Edits to an antibody Fv against methylated-DNA--[protein]-cysteine S-methyltransferase

The target, methylated-DNA--[protein]-cysteine S-methyltransferase: MALTEFQQLVYEKTQEIPRGMVSTYKEIAAAIGRPKAVRAVGSALNKNPTPIAVPCHRVVRSDLSLGGFSKGVEMKKRLLESEGVIIVGNRVKARVYRF

The starting Fv, numbered sequentially along each chain: VH: EVQLVESGGGLVQPGGSLRLSCAASGLTLRDYQQRWVRQAPGKGLEWVSLIYLLGKTGYADSVKGRFIISRHNSKNILYLQMNSLRAEDTAVYFCARAFNVGFLDVWGQGTAVTVSA VL: DIQLTQSPSFLSASVGDRVTITCRASQGVDYNLAWYQQKPGRAPKLLIYAANKLQSGVPSRFSGSGSGTVFTLTISSLQPEDFATYYCQQSTIFSDTFGQGTKLEIK

Folding the sequences together gives this model.
Amino acid sequence: MALTEFQQLVYEKTQEIPRGMVSTYKEIAAAIGRPKAVRAVGSALNKNPTPIAVPCHRVVRSDLSLGGFSKGVEMKKRLLESEGVIIVGNRVKARVYRF
Amino acid sequence: EVQLVESGGGLVQPGGSLRLSCAASGLTLRDYQQRWVRQAPGKGLEWVSLIYLLGKTGYADSVKGRFIISRHNSKNILYLQMNSLRAEDTAVYFCARAFNVGFLDVWGQGTAVTVSA
Amino acid sequence: DIQLTQSPSFLSASVGDRVTITCRASQGVDYNLAWYQQKPGRAPKLLIYAANKLQSGVPSRFSGSGSGTVFTLTISSLQPEDFATYYCQQSTIFSDTFGQGTKLEIK
Repeated sequence: MALTEFQQLVYEKTQEIPRGMVSTYKEIAAAIGRPKAVRAVGSALNKNPTPIAVPCHRVVRSDLSLGGFSKGVEMKKRLLESEGVIIVGNRVKARVYRF
Repeated sequence: EVQLVESGGGLVQPGGSLRLSCAASGLTLRDYQQRWVRQAPGKGLEWVSLIYLLGKTGYADSVKGRFIISRHNSKNILYLQMNSLRAEDTAVYFCARAFNVGFLDVWGQGTAVTVSA
Repeated sequence: DIQLTQSPSFLSASVGDRVTITCRASQGVDYNLAWYQQKPGRAPKLLIYAANKLQSGVPSRFSGSGSGTVFTLTISSLQPEDFATYYCQQSTIFSDTFGQGTKLEIK
């Protein structure tokens, strides 16, 4: 399996987000030293070959709106709710994990 | 060909020190996470330490404060500095490459460490 | 820390048998679970990653299932080369754990 260095950095940081918490695309971009690469982080997470094991469902937008997920937004909601994350409308009510 | 080769094992007295090396060929260590995993004679696999791409490390409780994992990126070598060695540290030590989130797809053949008076 | 307990610890089976090995985690690990095969004097070999994904070059008679806390490795028709010790493994933030192993021997 051939992943780019950027993908591996993104997945490694995403791995750090605990169950029951979320982080943001912006927080990941900053944490890997690429603060301007927020859209590229989103693209890398969409291409995640091992969803859930790399918990890309725990990554949301800075305004706490859900954003995309490779298995669809409804699955992202269900996964987060199974982890104890409260979602009201399209927004997550959880602590944002800081790296 | 992708290869990891461990070296530096041997016989050492309790309280002594030893540095293990893991040389990589056909891969760049900086692009992956690594692990040290050990196996005492007749026993199962035991995780020892890990290092992430950006250099964060983790250790098993049994070795915390005594072992130091490090990586020399330009030499493409992973190290395990083992200090204050104890008899229970006797094992074959493997280095391994993780792809993604800790799935160990490349392993060395191991180097033996014996801690005995 | 997360503990992984395998069952059985020892299994005797015949060529052609269907074999199932269970790994139980003390806490949920989602799909972050791998299975390894190890023969005596050899390094471990990755079989299954992300709970149910077959590693390249591993025969299709091997499969993994489960999520959360209970996982299984299945060998659908045991071959002579499958007699080995099997380990499950999880990787969490800055920590890994292996199960104690399951030794699979010829009956």

All structures and effects on binding described here were predicted by computation, not measured in a laboratory.

Engineered into the starting design, heavy-chain L53M and light-chain Y49T were predicted to loosen binding greatly. The leucine, in CDR-H2, had rested on target Q8, L9 and E12, with a backbone hydrogen bond to E12. The framework tyrosine had covered target M1 and T50. The mutant had no reliable pose, so neither edit could be singled out.

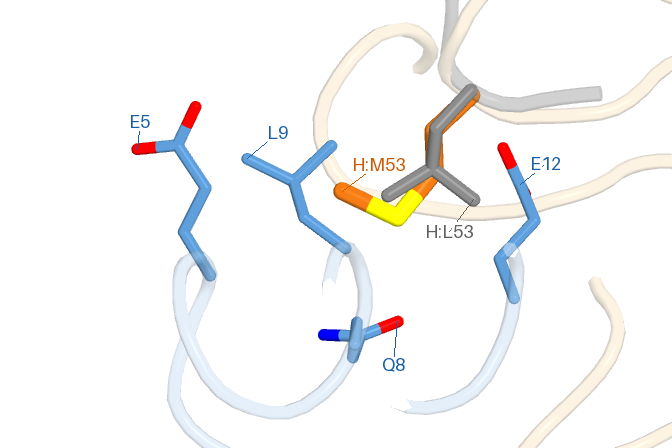
Heavy-chain L53M beside target E5, Q8, L9 and E12, with the old side chain gray, the new one orange and target residues blue. Only one of the repeated predictions is pictured each time, with dashes for its possible hydrogen bonds; only those that persist from model to model count as bonds in the text.

For heavy-chain D31T, L53F and N100A, the predicted binding verdict was much worse than for the start. These edits removed an acid near target E5, put a bulky ring in the leucine's place and gave up the asparagine's hydrogen bond to target T50. Again the model could not place the binder with confidence.

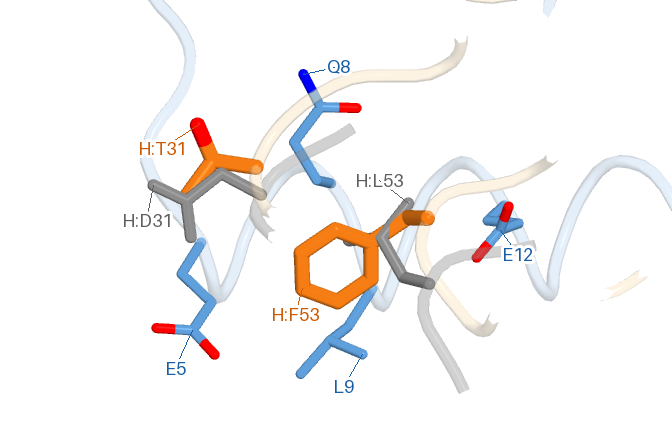
Heavy-chain L53F and D31T with target E5, Q8, L9 and E12.

Heavy-chain F99T with light-chain Y49R gave a binder predicted to be far looser than the start. Both original rings had touched target M1, and the tyrosine also T50. Losing that aromatic surface may have mattered, but there was no dependable pose to show it.

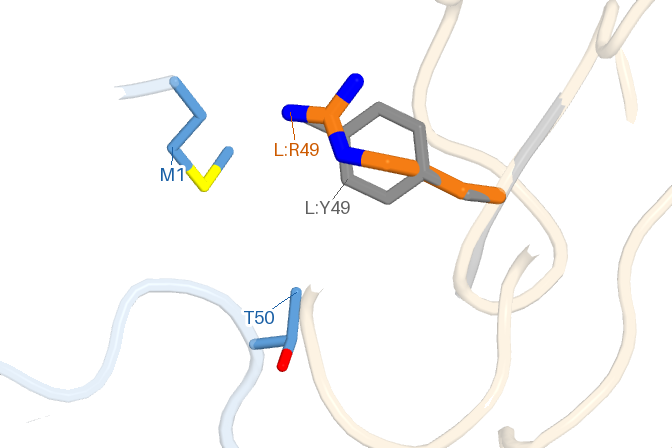
Light-chain Y49R, laid onto the earlier design's pose, with target M1 and T50.

Introducing heavy-chain R30Y and light-chain Y31F was predicted to weaken binding sharply. The first removed the CDR-H1 arginine that formed a salt bridge with target E5, and the second took the hydroxyl off a ring lying against target I52. The pose was too uncertain to interpret, and the starting design stayed in place.

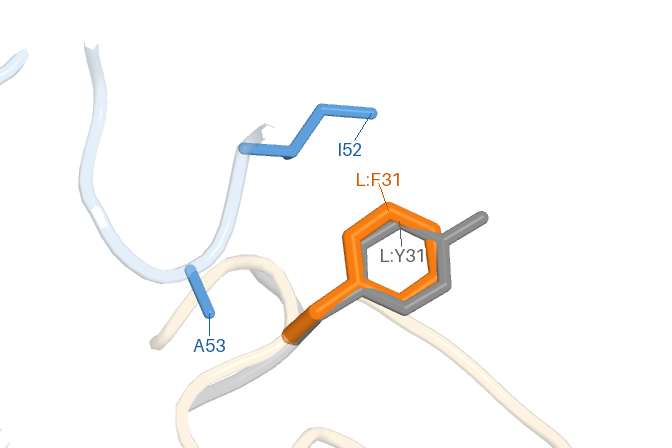
Light-chain Y31F with target I52 and A53.

With heavy-chain D31I and Y52R, predicted binding was greatly improved. The aspartate had sat close to the like charge of target E5, whereas isoleucine packed against that residue and kept the backbone hydrogen bond to target Q8. In CDR-H2, arginine lay along target E12 as the tyrosine had, and added salt bridges to E12 and E16. It came near target K13, and heavy-chain K56 lost its own bridge to E16, but both edits plausibly suited this acidic helix. The pair was carried forward.

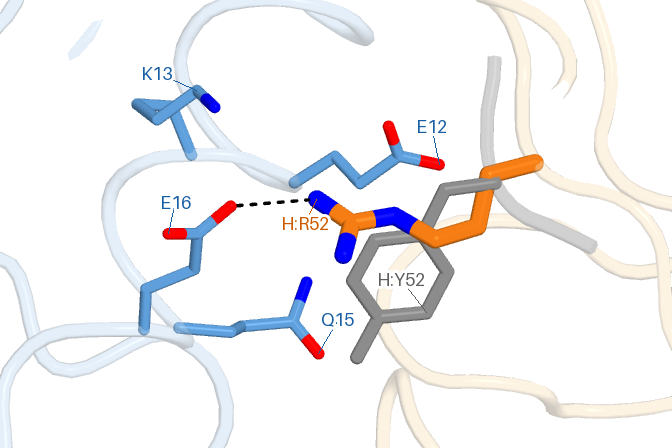
Heavy-chain Y52R with target E12, K13, Q15 and E16.

The next mutant combined heavy-chain Q34T and N100V with light-chain S95T, and was predicted to bind more tightly than the best design so far. In CDR-H3, valine traded the asparagine's hydrogen bond to target T50 for hydrophobic packing on target L3 and Y11. The backbone hydrogen bond to target Q8 passed from heavy-chain I31 to F99. The other two edited positions had no lasting target contact before or after, making valine the likeliest contributor, though it was not tested alone. All three edits were kept.

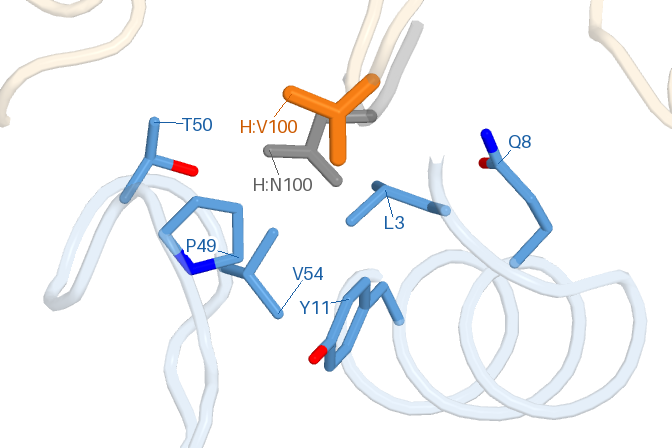
Heavy-chain N100V with target L3, Q8, Y11, P49, T50 and V54.

Built into that design, heavy-chain R52G and V100N were predicted to loosen binding. Glycine hardly reached target E12 and gave up the arginine's salt bridges, although heavy-chain K56 recovered its bridge to target E16. Asparagine regained the hydrogen bond to target T50 but left Y11. The recovered polar contacts apparently did not make up for the losses.

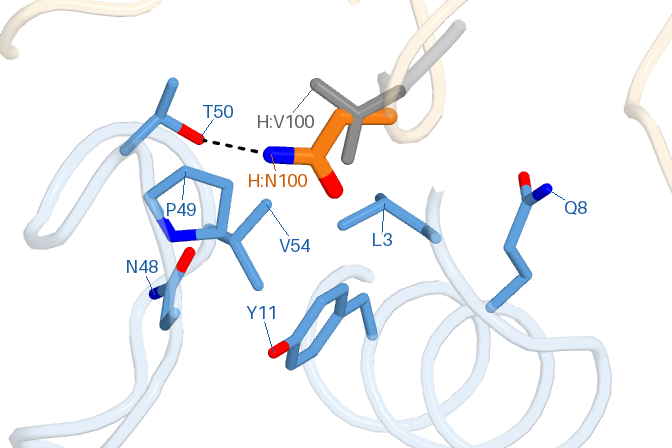
Heavy-chain V100N with target L3, Q8, Y11, N48, P49, T50 and V54.

The predicted verdict on heavy-chain L53E and F99Y was much weaker binding. Glutamate kept most of the leucine's contacts and hydrogen-bonded to the backbone of target L9, but set a negative charge beside target E12, which also lost its hydrogen bond from heavy-chain Q33. The tyrosine added packing on target L3 and a hydrogen bond to the M1 backbone. An acid on this partly hydrophobic patch seemed the more likely liability.

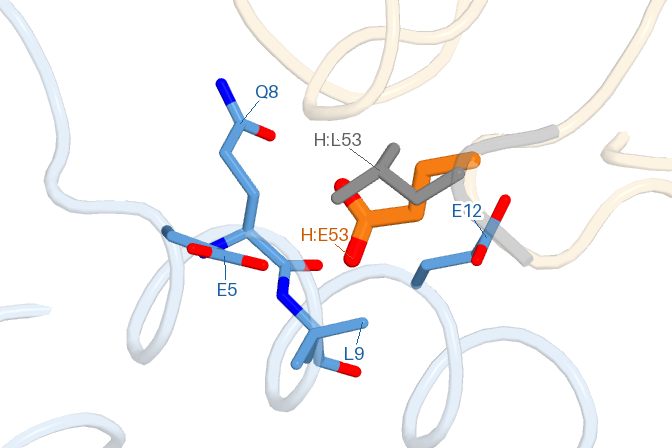
Heavy-chain L53E with target E5, Q8, L9 and E12.

Pairing heavy-chain L53M with light-chain N32Y produced a binder predicted to be far looser than the best design so far. Methionine covered the same target residues as leucine but lost the backbone hydrogen bond to E12, and neighboring heavy-chain R52 lost its bridge to target E16. In CDR-L1, the tyrosine added hydrogen bonds to the backbone of target I52 and A53. Every replacement of heavy-chain L53 had fared badly, suggesting that leucine's shape mattered, although none came alone.

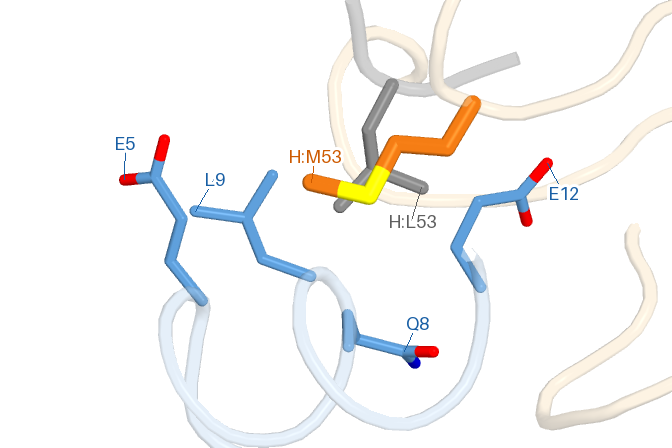
Heavy-chain L53M with target E5, Q8, L9 and E12.

Heavy-chain I31N and V100Y were predicted to reduce binding substantially. Asparagine still touched target E5 and took back the backbone hydrogen bond to Q8 from heavy-chain F99. Tyrosine reached beyond target L3 and Y11 to P49, T50 and V54, but heavy-chain V101 left target A53 and light-chain D30 lost its salt bridge to target R19. The large ring may have gained its contacts by displacing others.

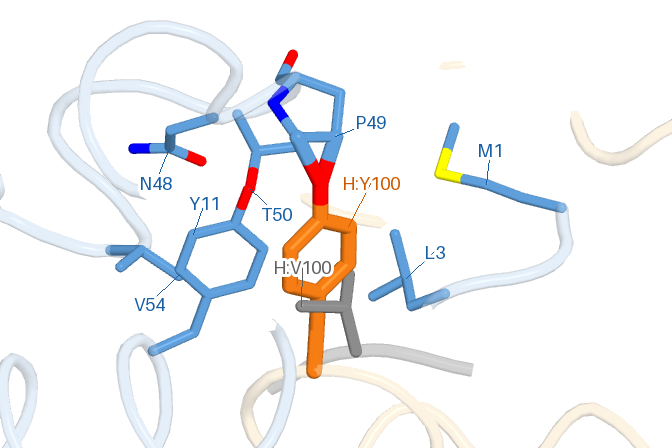
Heavy-chain V100Y with target M1, L3, Y11, N48, P49, T50 and V54.

For heavy-chain F99R and V100N, predicted binding worsened. Arginine only grazed target L3 and Q8, without the backbone hydrogen bond to Q8 that phenylalanine had made. Asparagine again exchanged target Y11 for a hydrogen bond to T50. Polar side chains seemed a poorer match for this nonpolar corner.

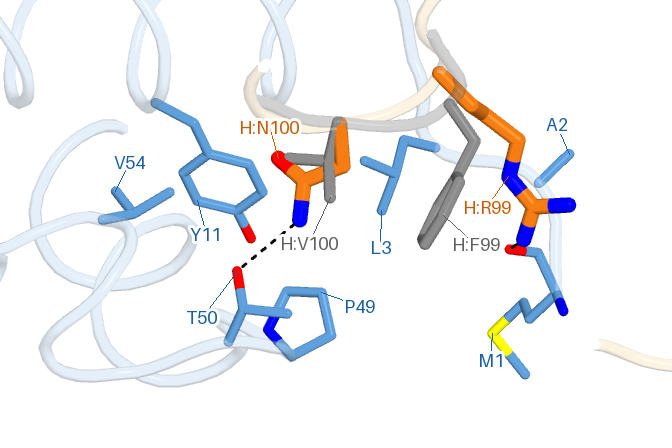
Heavy-chain V100N and F99R with target M1, A2, L3, Y11, P49, T50 and V54.

The mutant carrying heavy-chain L54D and light-chain N32R was predicted to be a tighter binder than the best design so far. Aspartate gave up the leucine's packing on target L9 and gained a backbone hydrogen bond to target E12, despite lying near the negative charges of E12 and E16. Arginine packed on target A53 as asparagine had. The contacts did not clearly explain the gain. Both edits were carried forward.

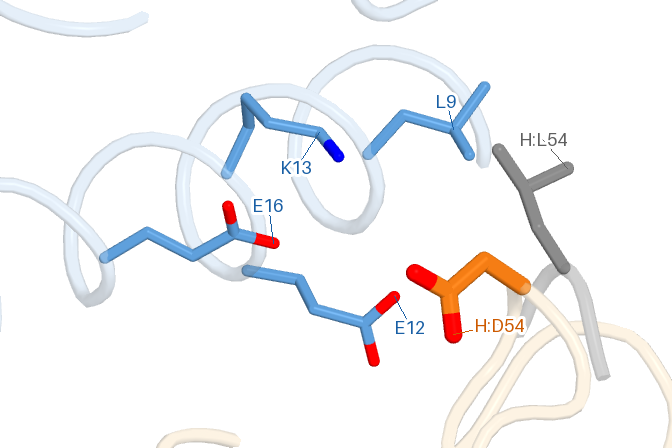
Heavy-chain L54D with target L9, E12, K13 and E16.

Added to this design, heavy-chain V100I and light-chain A50P were predicted to weaken binding. Isoleucine extended the valine's packing to target P49 and V54, and proline, in CDR-L2, touched target A53 as well as T50. However, heavy-chain F103 and light-chain K53 both came off target T50, and heavy-chain V101 off A53. Even modest extra bulk may have unsettled the fit against this target loop.

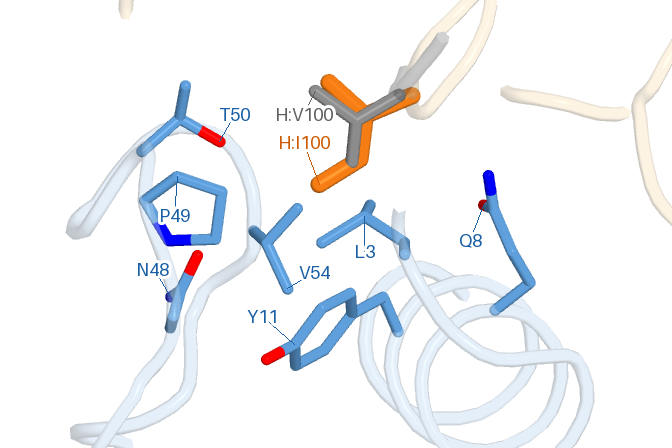
Heavy-chain V100I with target L3, Q8, Y11, N48, P49, T50 and V54.

With light-chain Y31V and Y49D, the predicted verdict was poorer binding. Valine preserved the tyrosine's contacts with target I52 and A53, but aspartate made no stable contact where the framework tyrosine had covered target T50. Heavy-chain F103 and light-chain A50 also left T50, so the ring may have helped hold that group together.

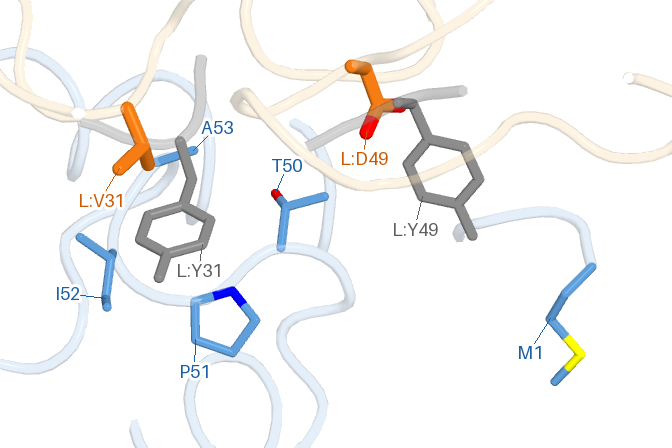
Light-chain Y31V and Y49D with target M1, T50, P51, I52 and A53.

Combining heavy-chain V100Y with light-chain Y31M and R32V gave a binder predicted to be looser than the best design so far. Both new light-chain residues kept their predecessors' contacts at target I52 and A53. The tyrosine spread much further than valine and hydrogen-bonded to target N48 and T50, while heavy-chain F103 and light-chain Y49 lost T50 and heavy-chain V101 lost A53. Once more, a larger residue seemed to gain at its neighbors' expense.

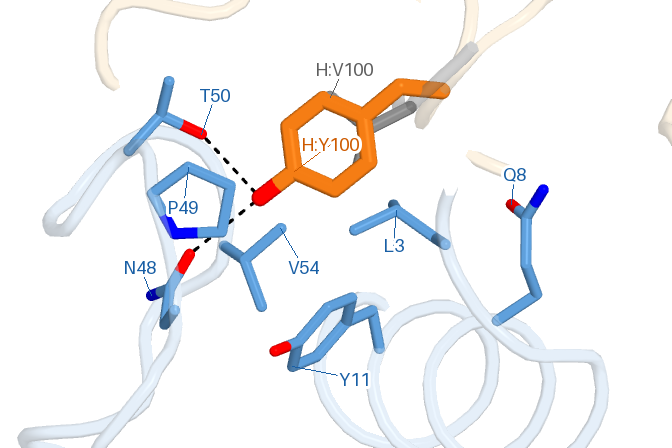
Heavy-chain V100Y with target L3, Q8, Y11, N48, P49, T50 and V54.

Heavy-chain R30S together with light-chain A50L was predicted to loosen binding greatly. Serine could not replace the arginine's salt bridge to target E5. Leucine touched target T50 as alanine had, but heavy-chain F103 lost that residue and light-chain D30 lost its bridge to target R58. The missing charge, crowding at T50 or both could have been responsible.

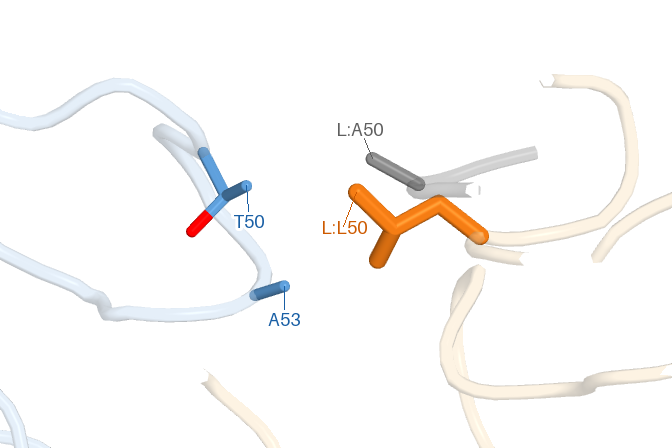
Light-chain A50L with target T50 and A53.

Predicted binding with heavy-chain F103Y and light-chain I93R was about steady. Tyrosine packed on target T50 as phenylalanine had, while the CDR-L3 arginine gave up the isoleucine's contact with target Q15 and found no lasting partner. Both positions may be tolerant, unless their effects cancelled. Neither edit was kept.

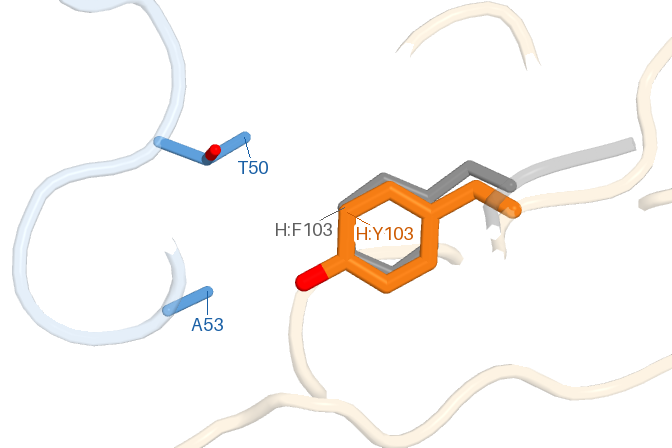
Heavy-chain F103Y with target T50 and A53.

The mutant with heavy-chain D54A and V101T was predicted to bind more loosely than the best design so far. Alanine scarcely touched target E12 and lost the aspartate's backbone hydrogen bond to it. Threonine, similar in size to valine but polar, packed on target Q15 instead of A53. Either change could have accounted for the decline.

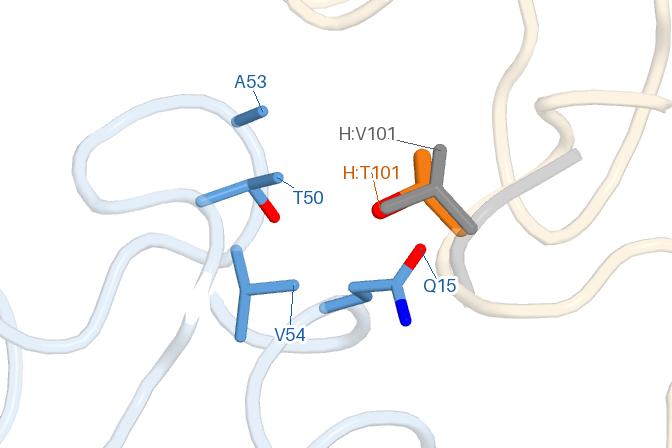
Heavy-chain V101T with target Q15, T50, A53 and V54.

The best design overall carried heavy-chain D31I, Q34T, Y52R, L54D and N100V with light-chain N32R and S95T. It had a confidently modelled interface and was predicted to bind far better than the start.

Its sequence: VH: EVQLVESGGGLVQPGGSLRLSCAASGLTLRIYQTRWVRQAPGKGLEWVSLIRLDGKTGYADSVKGRFIISRHNSKNILYLQMNSLRAEDTAVYFCARAFVVGFLDVWGQGTAVTVSA VL: DIQLTQSPSFLSASVGDRVTITCRASQGVDYRLAWYQQKPGRAPKLLIYAANKLQSGVPSRFSGSGSGTVFTLTISSLQPEDFATYYCQQSTIFTDTFGQGTKLEIK

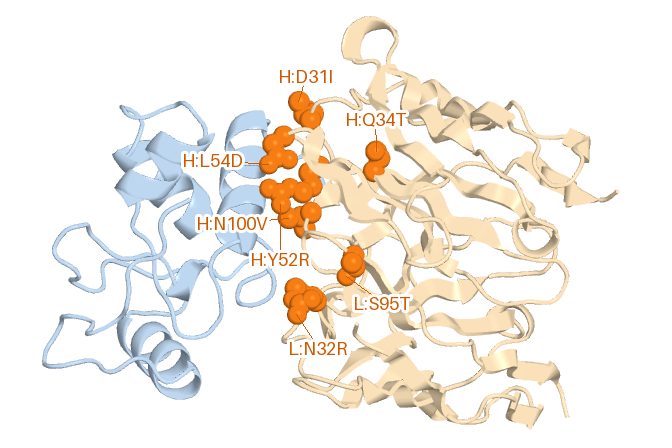
The whole final complex, with the target pale blue, the binder pale orange and the side chains that differ from the start as orange spheres.

Because edits always came in groups, the preferences at single positions remain inferences. Along the target's acidic helix, the predictions favored arginine at heavy-chain 30 for target E5 and at heavy-chain 52 for E12 and E16, isoleucine at heavy-chain 31, and leucine at heavy-chain 53 against Q8, L9 and E12. They argued against acids at heavy-chain 31 and 53, yet accepted aspartate at heavy-chain 54, so charge alone was an incomplete guide.

Around target M1, L3, Y11 and the loop from P49 to V54, the predictions favored nonpolar side chains of the right size: phenylalanine at heavy-chain 99, valine at heavy-chain 100 and 101, and alanine at light-chain 50. They also favored keeping the rings at light-chain 31 and 49 and heavy-chain 103, arginine at light-chain 32, and the light-chain D30 salt bridges to target R19 and R58. The changes to avoid were losing the heavy-chain arginines, replacing heavy-chain L53, and adding bulk at heavy-chain 100 or light-chain 50, where no enlargement improved predicted binding even when it touched more of the target.